# Reviewing a minibinder against a Chitinophagaceae CAP domain

The target, a CAP domain-containing protein from Chitinophagaceae: MLQLVNATRKKGCQCGDTWYPSAPSVTWNDALEKAAMNHSSDMFAKKYFSHTSADGTKAGSRIDAAGYRWKFYGENIAMGYTNEKEVIEGWISSPGHCKNIMNPNFKEMGVANKGSYWTQEFGAK

The starting design, a 68-residue minibinder: MIIKKYPNYELAANLDDNGKIKMMMLRRKNGPVIKAFSYDEGKYIDADTEEKYTKKEALKLFEKYIKQ

In silico complex, binder last:
């Protein structure tokens, strides 16, 4: 997952009608991964698909609760993909998700999958 | 539950325990969900943007994908 994201960031990417130039690599962060797994698990267990959790919490609050004190964050979600390459390609083909992947303000990332519910958390402190 | 089939897409819904729509989604046949709305108190909420739409507006947005 991290290698695929960083390969895209290094090359630059067309997100819809906007070109995003090369961005620095992100590093993996365990707290962002924890937040991602918590959200994917909640969506899978309760059968919903939203940036807002079943209890009404938002992505920023979930990331903070996982121990990541963000200055910036971004969240991508996806459903129905069976492997990491396909979900990254799906996000890149979606302008809003692609913008998160290419955002130069993000320094760290974590990703999780539960029952084909994917969550990608980006952050910077 | 599949609501309607198209050549390359399926319109499907997840229902709550009372048989009411909880989420409506457009997916590629044998593939991923490409657009989804949750349902809350008469409104369809875009899963990606969280913008609120009527049912008519949400169905119109699905049609943009289907016509491709």

The site includes an aromatic-rich target loop around Phe49, a strand and adjoining loop bearing Met79, Gly80 and Tyr81, and a helix containing His97. At the start, binder Met23, Ala36 and Ala47 gather around target Phe49. Binder Val33 pairs backbone to backbone with target Met79, and binder Asp48 hydrogen bonds to target His97.

Each reported effect rests on a computed assessment of a predicted structure, and nothing is measured. Every round modifies the binder and is compared with the reference, the best design up to that point.

## 1. Asn14 to Phe and Ser38 to Ala

Changing Asn14 to Phe and Ser38 to Ala gives a poorer predicted binder. In the reference, Asn14 on strand 2 only grazes target Lys47, and Ser38 on strand 4 has no lasting contact. The variant cannot be placed confidently on the target, and neither substitution can be blamed separately. Both are dropped.

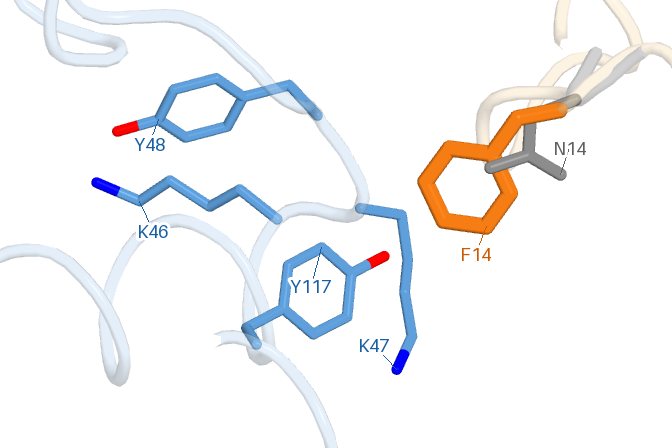
Asn14 to Phe, overlaid on the earlier pose near target Lys46, Lys47, Tyr48 and Tyr117, with the old side chain gray, the new one orange and target residues blue. Only one of the repeated predictions is pictured each time, with dashes for its possible hydrogen bonds; some don't hold up in repeat predictions, and the text doesn't count them.

## 2. Ala36 to Glu

With Ala36 changed to Glu, the design is a poorer predicted binder. The small strand 4 methyl group rests against target Phe49, whereas the variant has no reliable pose. A larger, charged side chain probably fits badly against that ring, and Ala36 stays.

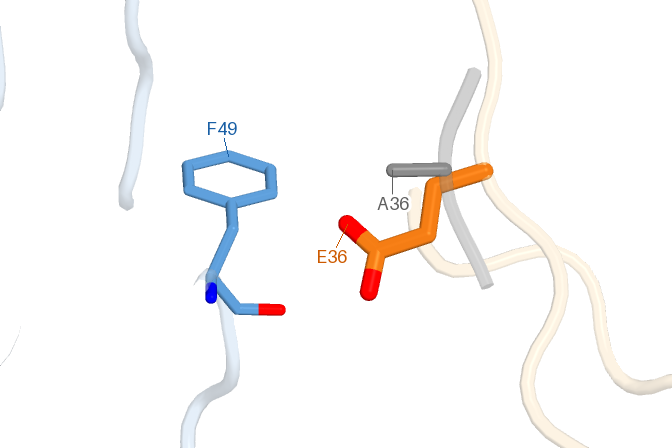
Ala36 to Glu beside target Phe49.

## 3. Asn14 to Phe and Asp48 to Glu

Asn14 to Phe together with Asp48 to Glu leaves predicted binding about the same. Phe14 turns a glancing contact into packing against target Lys47, Tyr48 and Met79. In the binder's loop, Glu48 still touches target His97 but lacks the aspartate's hydrogen bond. A gain and a loss may be cancelling, and the reference stands.

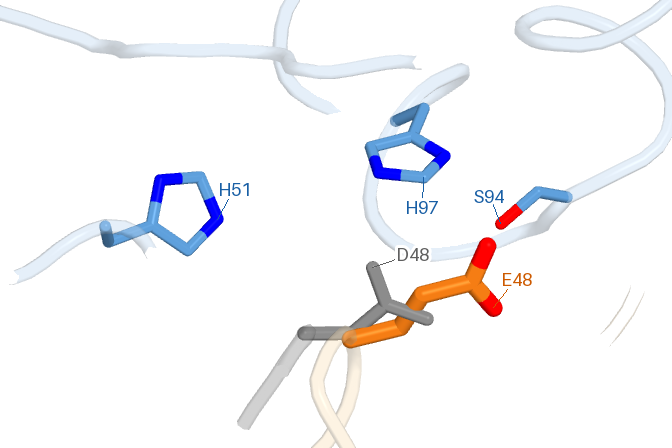
Asp48 to Glu near target His51, Ser94 and His97.

## 4. Ala47 to Thr

Ala47 to Thr makes no appreciable difference to the prediction. This loop residue keeps its contact with target Phe49 and adds a hydrogen bond to target His51 involving the backbone. Elsewhere, binder Glu50 loses its salt bridge to target Lys58, which may offset the addition. The substitution is not adopted.

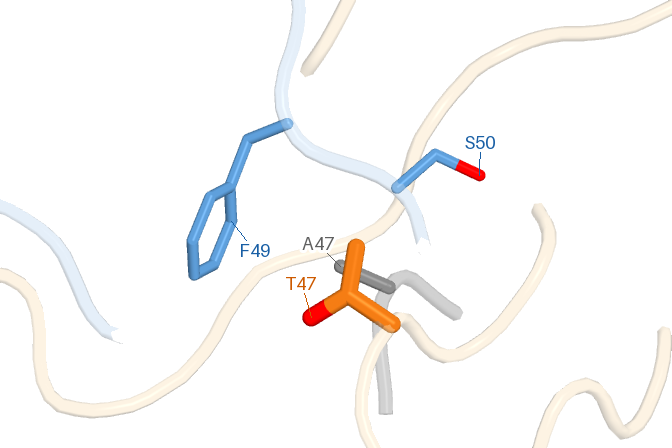
Ala47 to Thr near target Phe49 and Ser50.

## 5. Val33 to Ala and Ala47 to Thr

Pairing Val33 to Ala with Ala47 to Thr yields a poorer predicted binder. No dependable pose emerges, and both are discarded. Since Thr47 alone is tolerated, suspicion falls on Ala33. Valine packs against target Met79 and favors an extended backbone, so trimming it may also weaken the backbone pairing there.

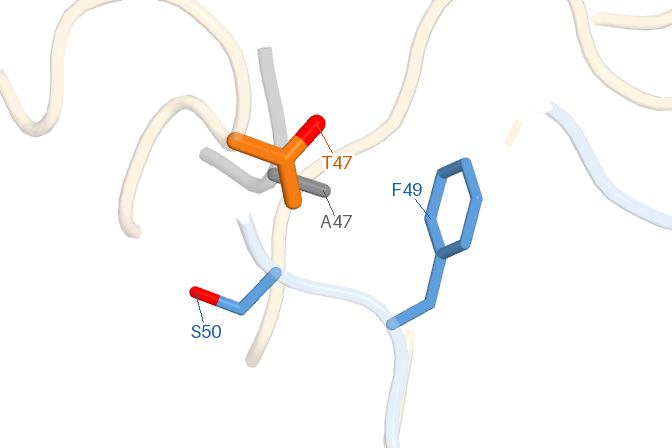
Ala47 to Thr with target Phe49 and Ser50.

## 6. Met23 to Asn and Ala47 to Thr

Met23 to Asn combined with Ala47 to Thr produces a better predicted binder, which becomes the reference. On strand 3, Met23 only packs against target Phe49, while Asn23 also hydrogen bonds to that residue's backbone. Thr47 again touches Phe49 and bonds to target His51.

Other contacts shift too. Binder Ser38 meets target Ser50, binder Asp48 gains hydrogen bonds to target Ser94 and the Gly96 backbone, and binder Glu50 lets go of target Thr52 and Lys58. Thr47 alone is neutral, so Asn23 appears to matter, either by itself or in partnership with it.

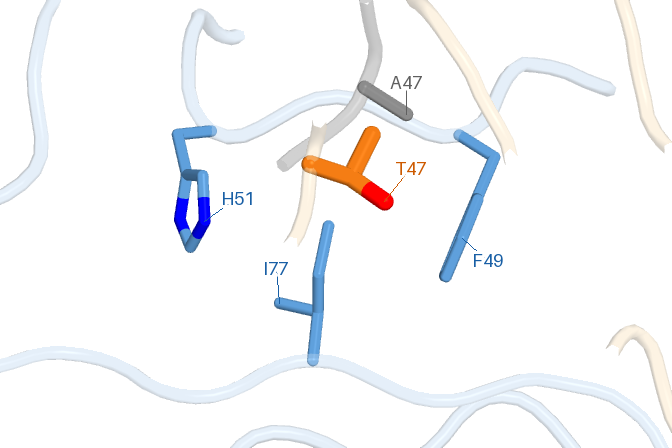
Ala47 to Thr among target Phe49, His51 and Ile77.

## 7. Asp48 to Glu

Asp48 to Glu now makes a much better predicted binder and is carried forward. The aspartate hydrogen bonds to target Ser94 and the backbones of Gly96 and His97. Glutamate keeps the first two bonds and packs against all three residues, while binder Lys22 gains a bond to the target Lys47 backbone.

The extra methylene may seat the carboxylate more comfortably at the start of the helix, where backbone NH groups welcome a negative charge. Round 3 shows no such gain, so the benefit probably depends on the arrangement that comes with Asn23 and Thr47.

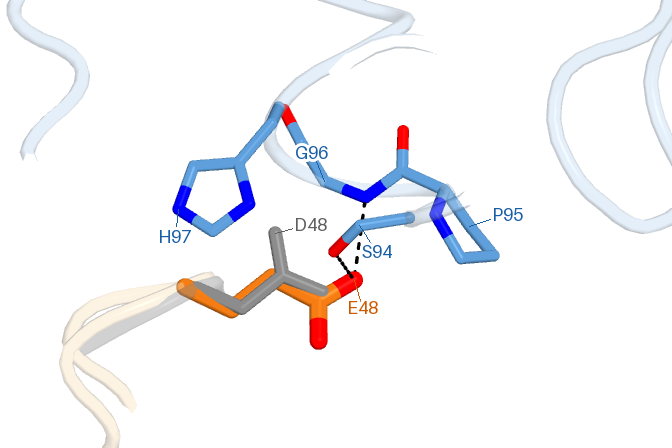
Asp48 to Glu beside target Ser94, Pro95, Gly96 and His97.

## 8. Asn23 to Glu and Thr47 to Ala

Replacing Asn23 with Glu and Thr47 with Ala results in a much poorer predicted binder. No convincing pose remains, and both are rejected. In the reference, both residues touch target Phe49, with Thr47 also reaching Ile77 and His51. Glutamate lacks asparagine's side-chain hydrogen bond donor and brings charge toward the ring, while alanine shortens the reach at position 47. Either could contribute.

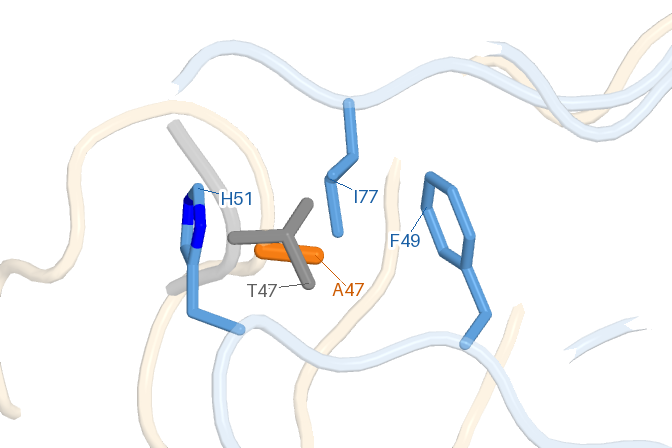
Thr47 to Ala near target Phe49, His51 and Ile77.

## 9. Asp40 to Glu

After Asp40 to Glu, the design is neither a better nor a poorer predicted binder. Asp40 on strand 4 has no persistent contact, whereas the longer glutamate hydrogen bonds to target Ser50 and Thr52 and packs against the latter. Such bonds may do little more than replace bonds to water. Asp40 is retained.

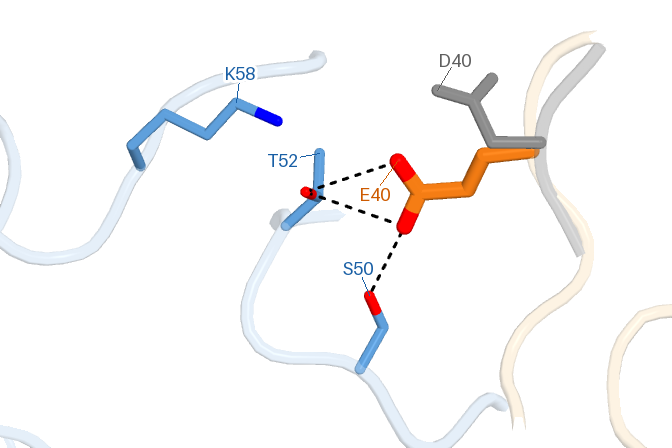
Asp40 to Glu near target Ser50, Thr52 and Lys58.

## 10. Arg28 to Lys

Arg28 to Lys leaves the prediction essentially unchanged. This strand 3 position keeps its positive charge, and neither side chain engages the target steadily. The reference keeps Arg28.

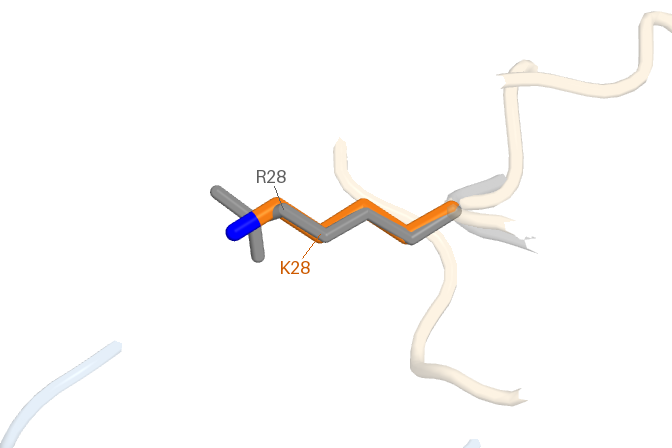
Arg28 to Lys, with no target residue close enough to draw.

## 11. Asn14 to Phe and Met25 to Leu

The design with Asn14 to Phe and Met25 to Leu is a better predicted binder, and both enter the reference. Asn14 only brushes target Lys47 and Tyr48, while Phe14 packs against both and against Met79. On strand 3, Leu25 trades methionine's faint touch on target Met79 for packing against Phe49.

Both plausibly bury more nonpolar surface, but the credit cannot be divided. Phe14 brings no overall gain with its partners in rounds 1 and 3, so its value may depend on context.

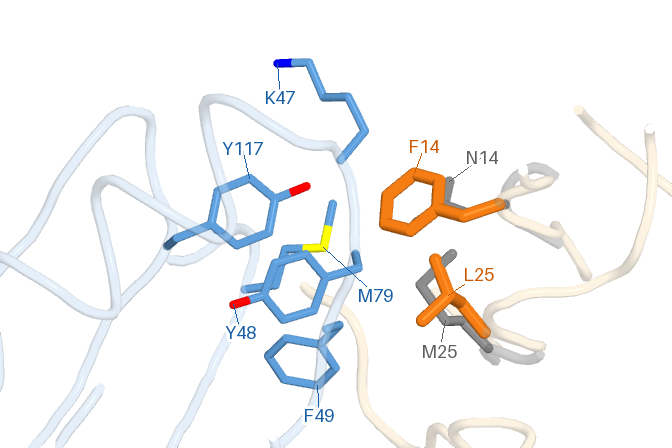
Asn14 to Phe and Met25 to Leu with target Lys47, Tyr48, Phe49, Met79 and Tyr117.

## 12. Ala12 to Glu

Changing Ala12 to Glu gives a better predicted binder, and the reference takes it on. Neither residue at this strand 2 position makes a consistent contact with the target, so the contacts do not explain the gain.

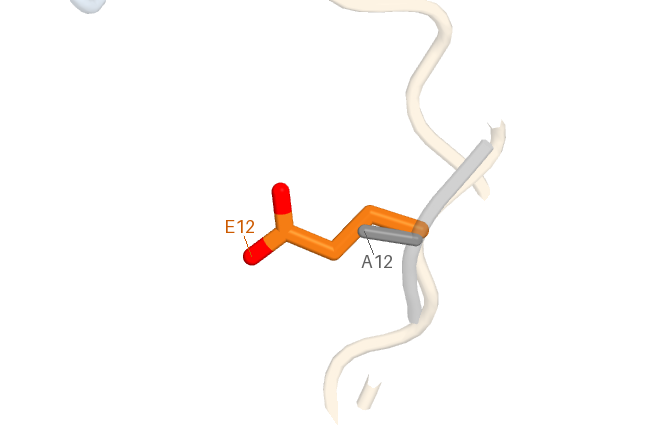
Ala12 to Glu, with no target residue within drawing range.

## 13. Glu41 to Asp

Predicted binding holds level with Glu41 to Asp. The substitution shortens an acidic loop residue that has no stable target contact in either form, and it is not kept.

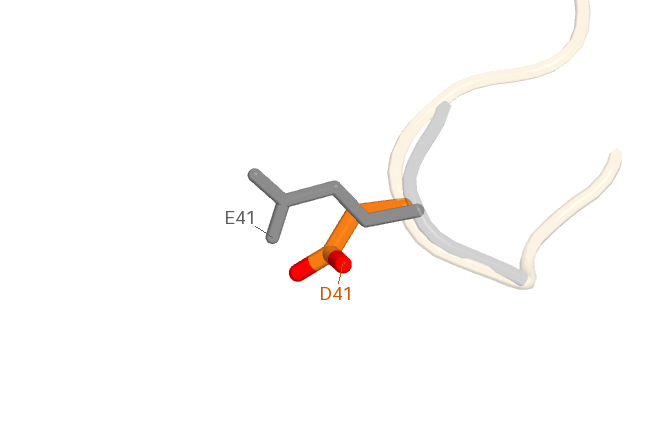
Glu41 to Asp, with no target residue near enough to show.

## 14. Arg27 to Phe and Tyr39 to Val

Arg27 to Phe with Tyr39 to Val is an equivalent predicted binder. On strand 3, Arg27 skims target Met79 and Gly80, and Phe27 packs against Met79. Position 39 on strand 4 has no regular contact before or after. The added packing brings no net benefit, and neither substitution is retained.

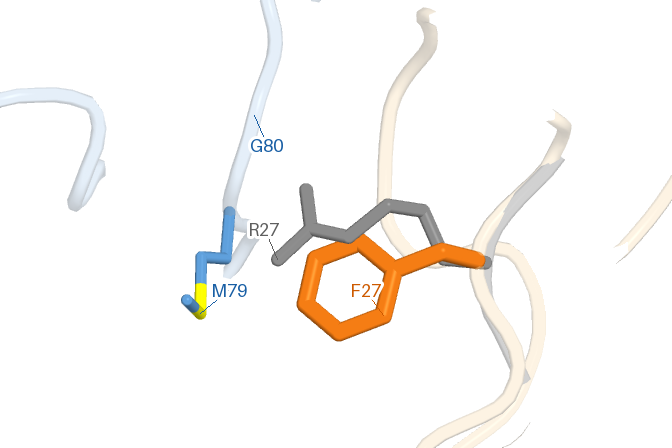
Arg27 to Phe beside target Met79 and Gly80.

## 15. Phe14 to Glu and Asp17 to Lys

A poorer predicted binder comes from Phe14 to Glu and Asp17 to Lys. Where the ring packs against target Lys47, Tyr48 and Met79, glutamate only grazes those residues and Tyr117. Binder Leu25 also shifts from target Phe49 to Met79. Loop position 17 makes no steady contact either way, so lost packing is the likelier cause, though the charge reversal cannot be excluded. Both are dropped.

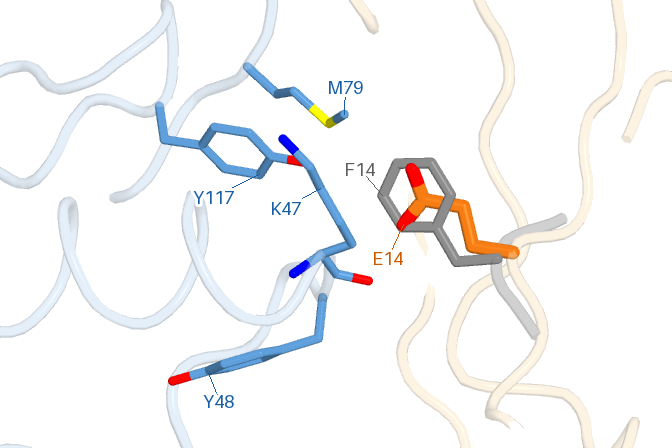
Phe14 to Glu near target Lys47, Tyr48, Met79 and Tyr117.

## 16. Ile34 to Val

Ile34 to Val has little effect on the prediction. Both branched side chains suit strand 4, and neither holds a contact with the target. Ile34 stays.

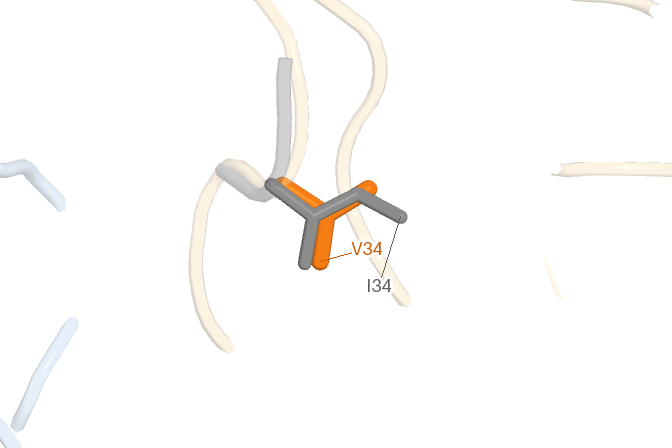
Ile34 to Val, with no target residue close enough to appear.

## 17. Arg27 to Phe

On its own, Arg27 to Phe gives a comparable predicted binder. As in round 14, the ring replaces light contact with target Met79 and Gly80 by packing against Met79. With binder Phe14 and Val33 already touching that methionine, further cover may add little. The reference is unchanged.

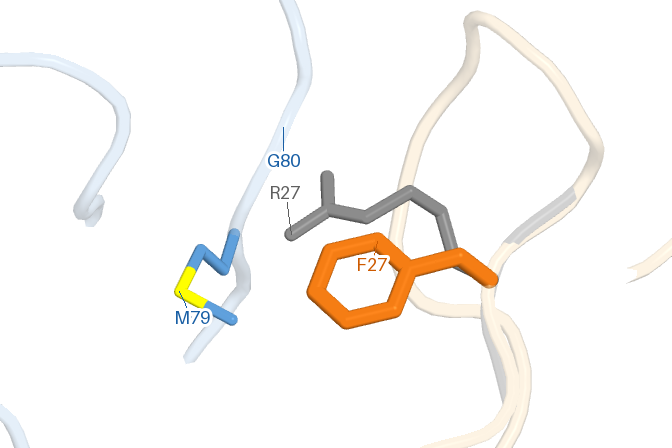
Arg27 to Phe with target Met79 and Gly80.

## The resulting design and what the target favors

The best design overall comes from round 12: MIIKKYPNYELEAFLDDNGKIKNMLLRRKNGPVIKAFSYDEGKYIDTETEEKYTKKEALKLFEKYIKQ

It differs from the start by Glu12, Phe14, Asn23, Leu25, Thr47 and Glu48. It is a much better predicted binder, with a confidently modelled interface.

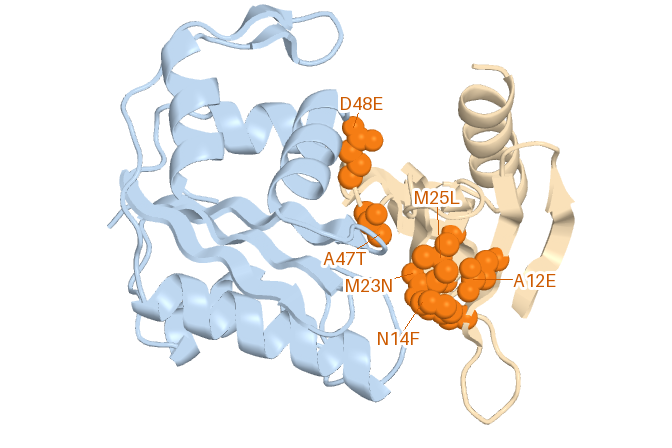
The whole final complex, with the target pale blue, the binder pale orange and side chains that differ from the start as orange spheres.

The predictions favor uncharged side chains around target Phe49: a small Ala36, a nonpolar Leu25, and Asn23 and Thr47, which combine packing with hydrogen bonds. They also favor an aromatic Phe14 against target Lys47, Tyr48 and Met79, and a branched Val33 beside Met79. Several of these preferences come from paired substitutions and remain inferences.

The clearest single predicted gain is binder Glu48 at target Ser94, Gly96 and His97, seen once Asn23 and Thr47 are present. Binder Glu12 also helps, without an evident contact. Binder Lys22 bonds to the backbone of target Lys46 and Lys47, and binder Pro32 rests on target Gly80 and Tyr81, though neither is varied.

The predictions argue against glutamate at binder position 36 and, less directly, at 14 and 23, and against shrinking Val33. Extra contacts from binder positions 27 and 40 bring no predicted gain, nor do conservative substitutions away from the interface.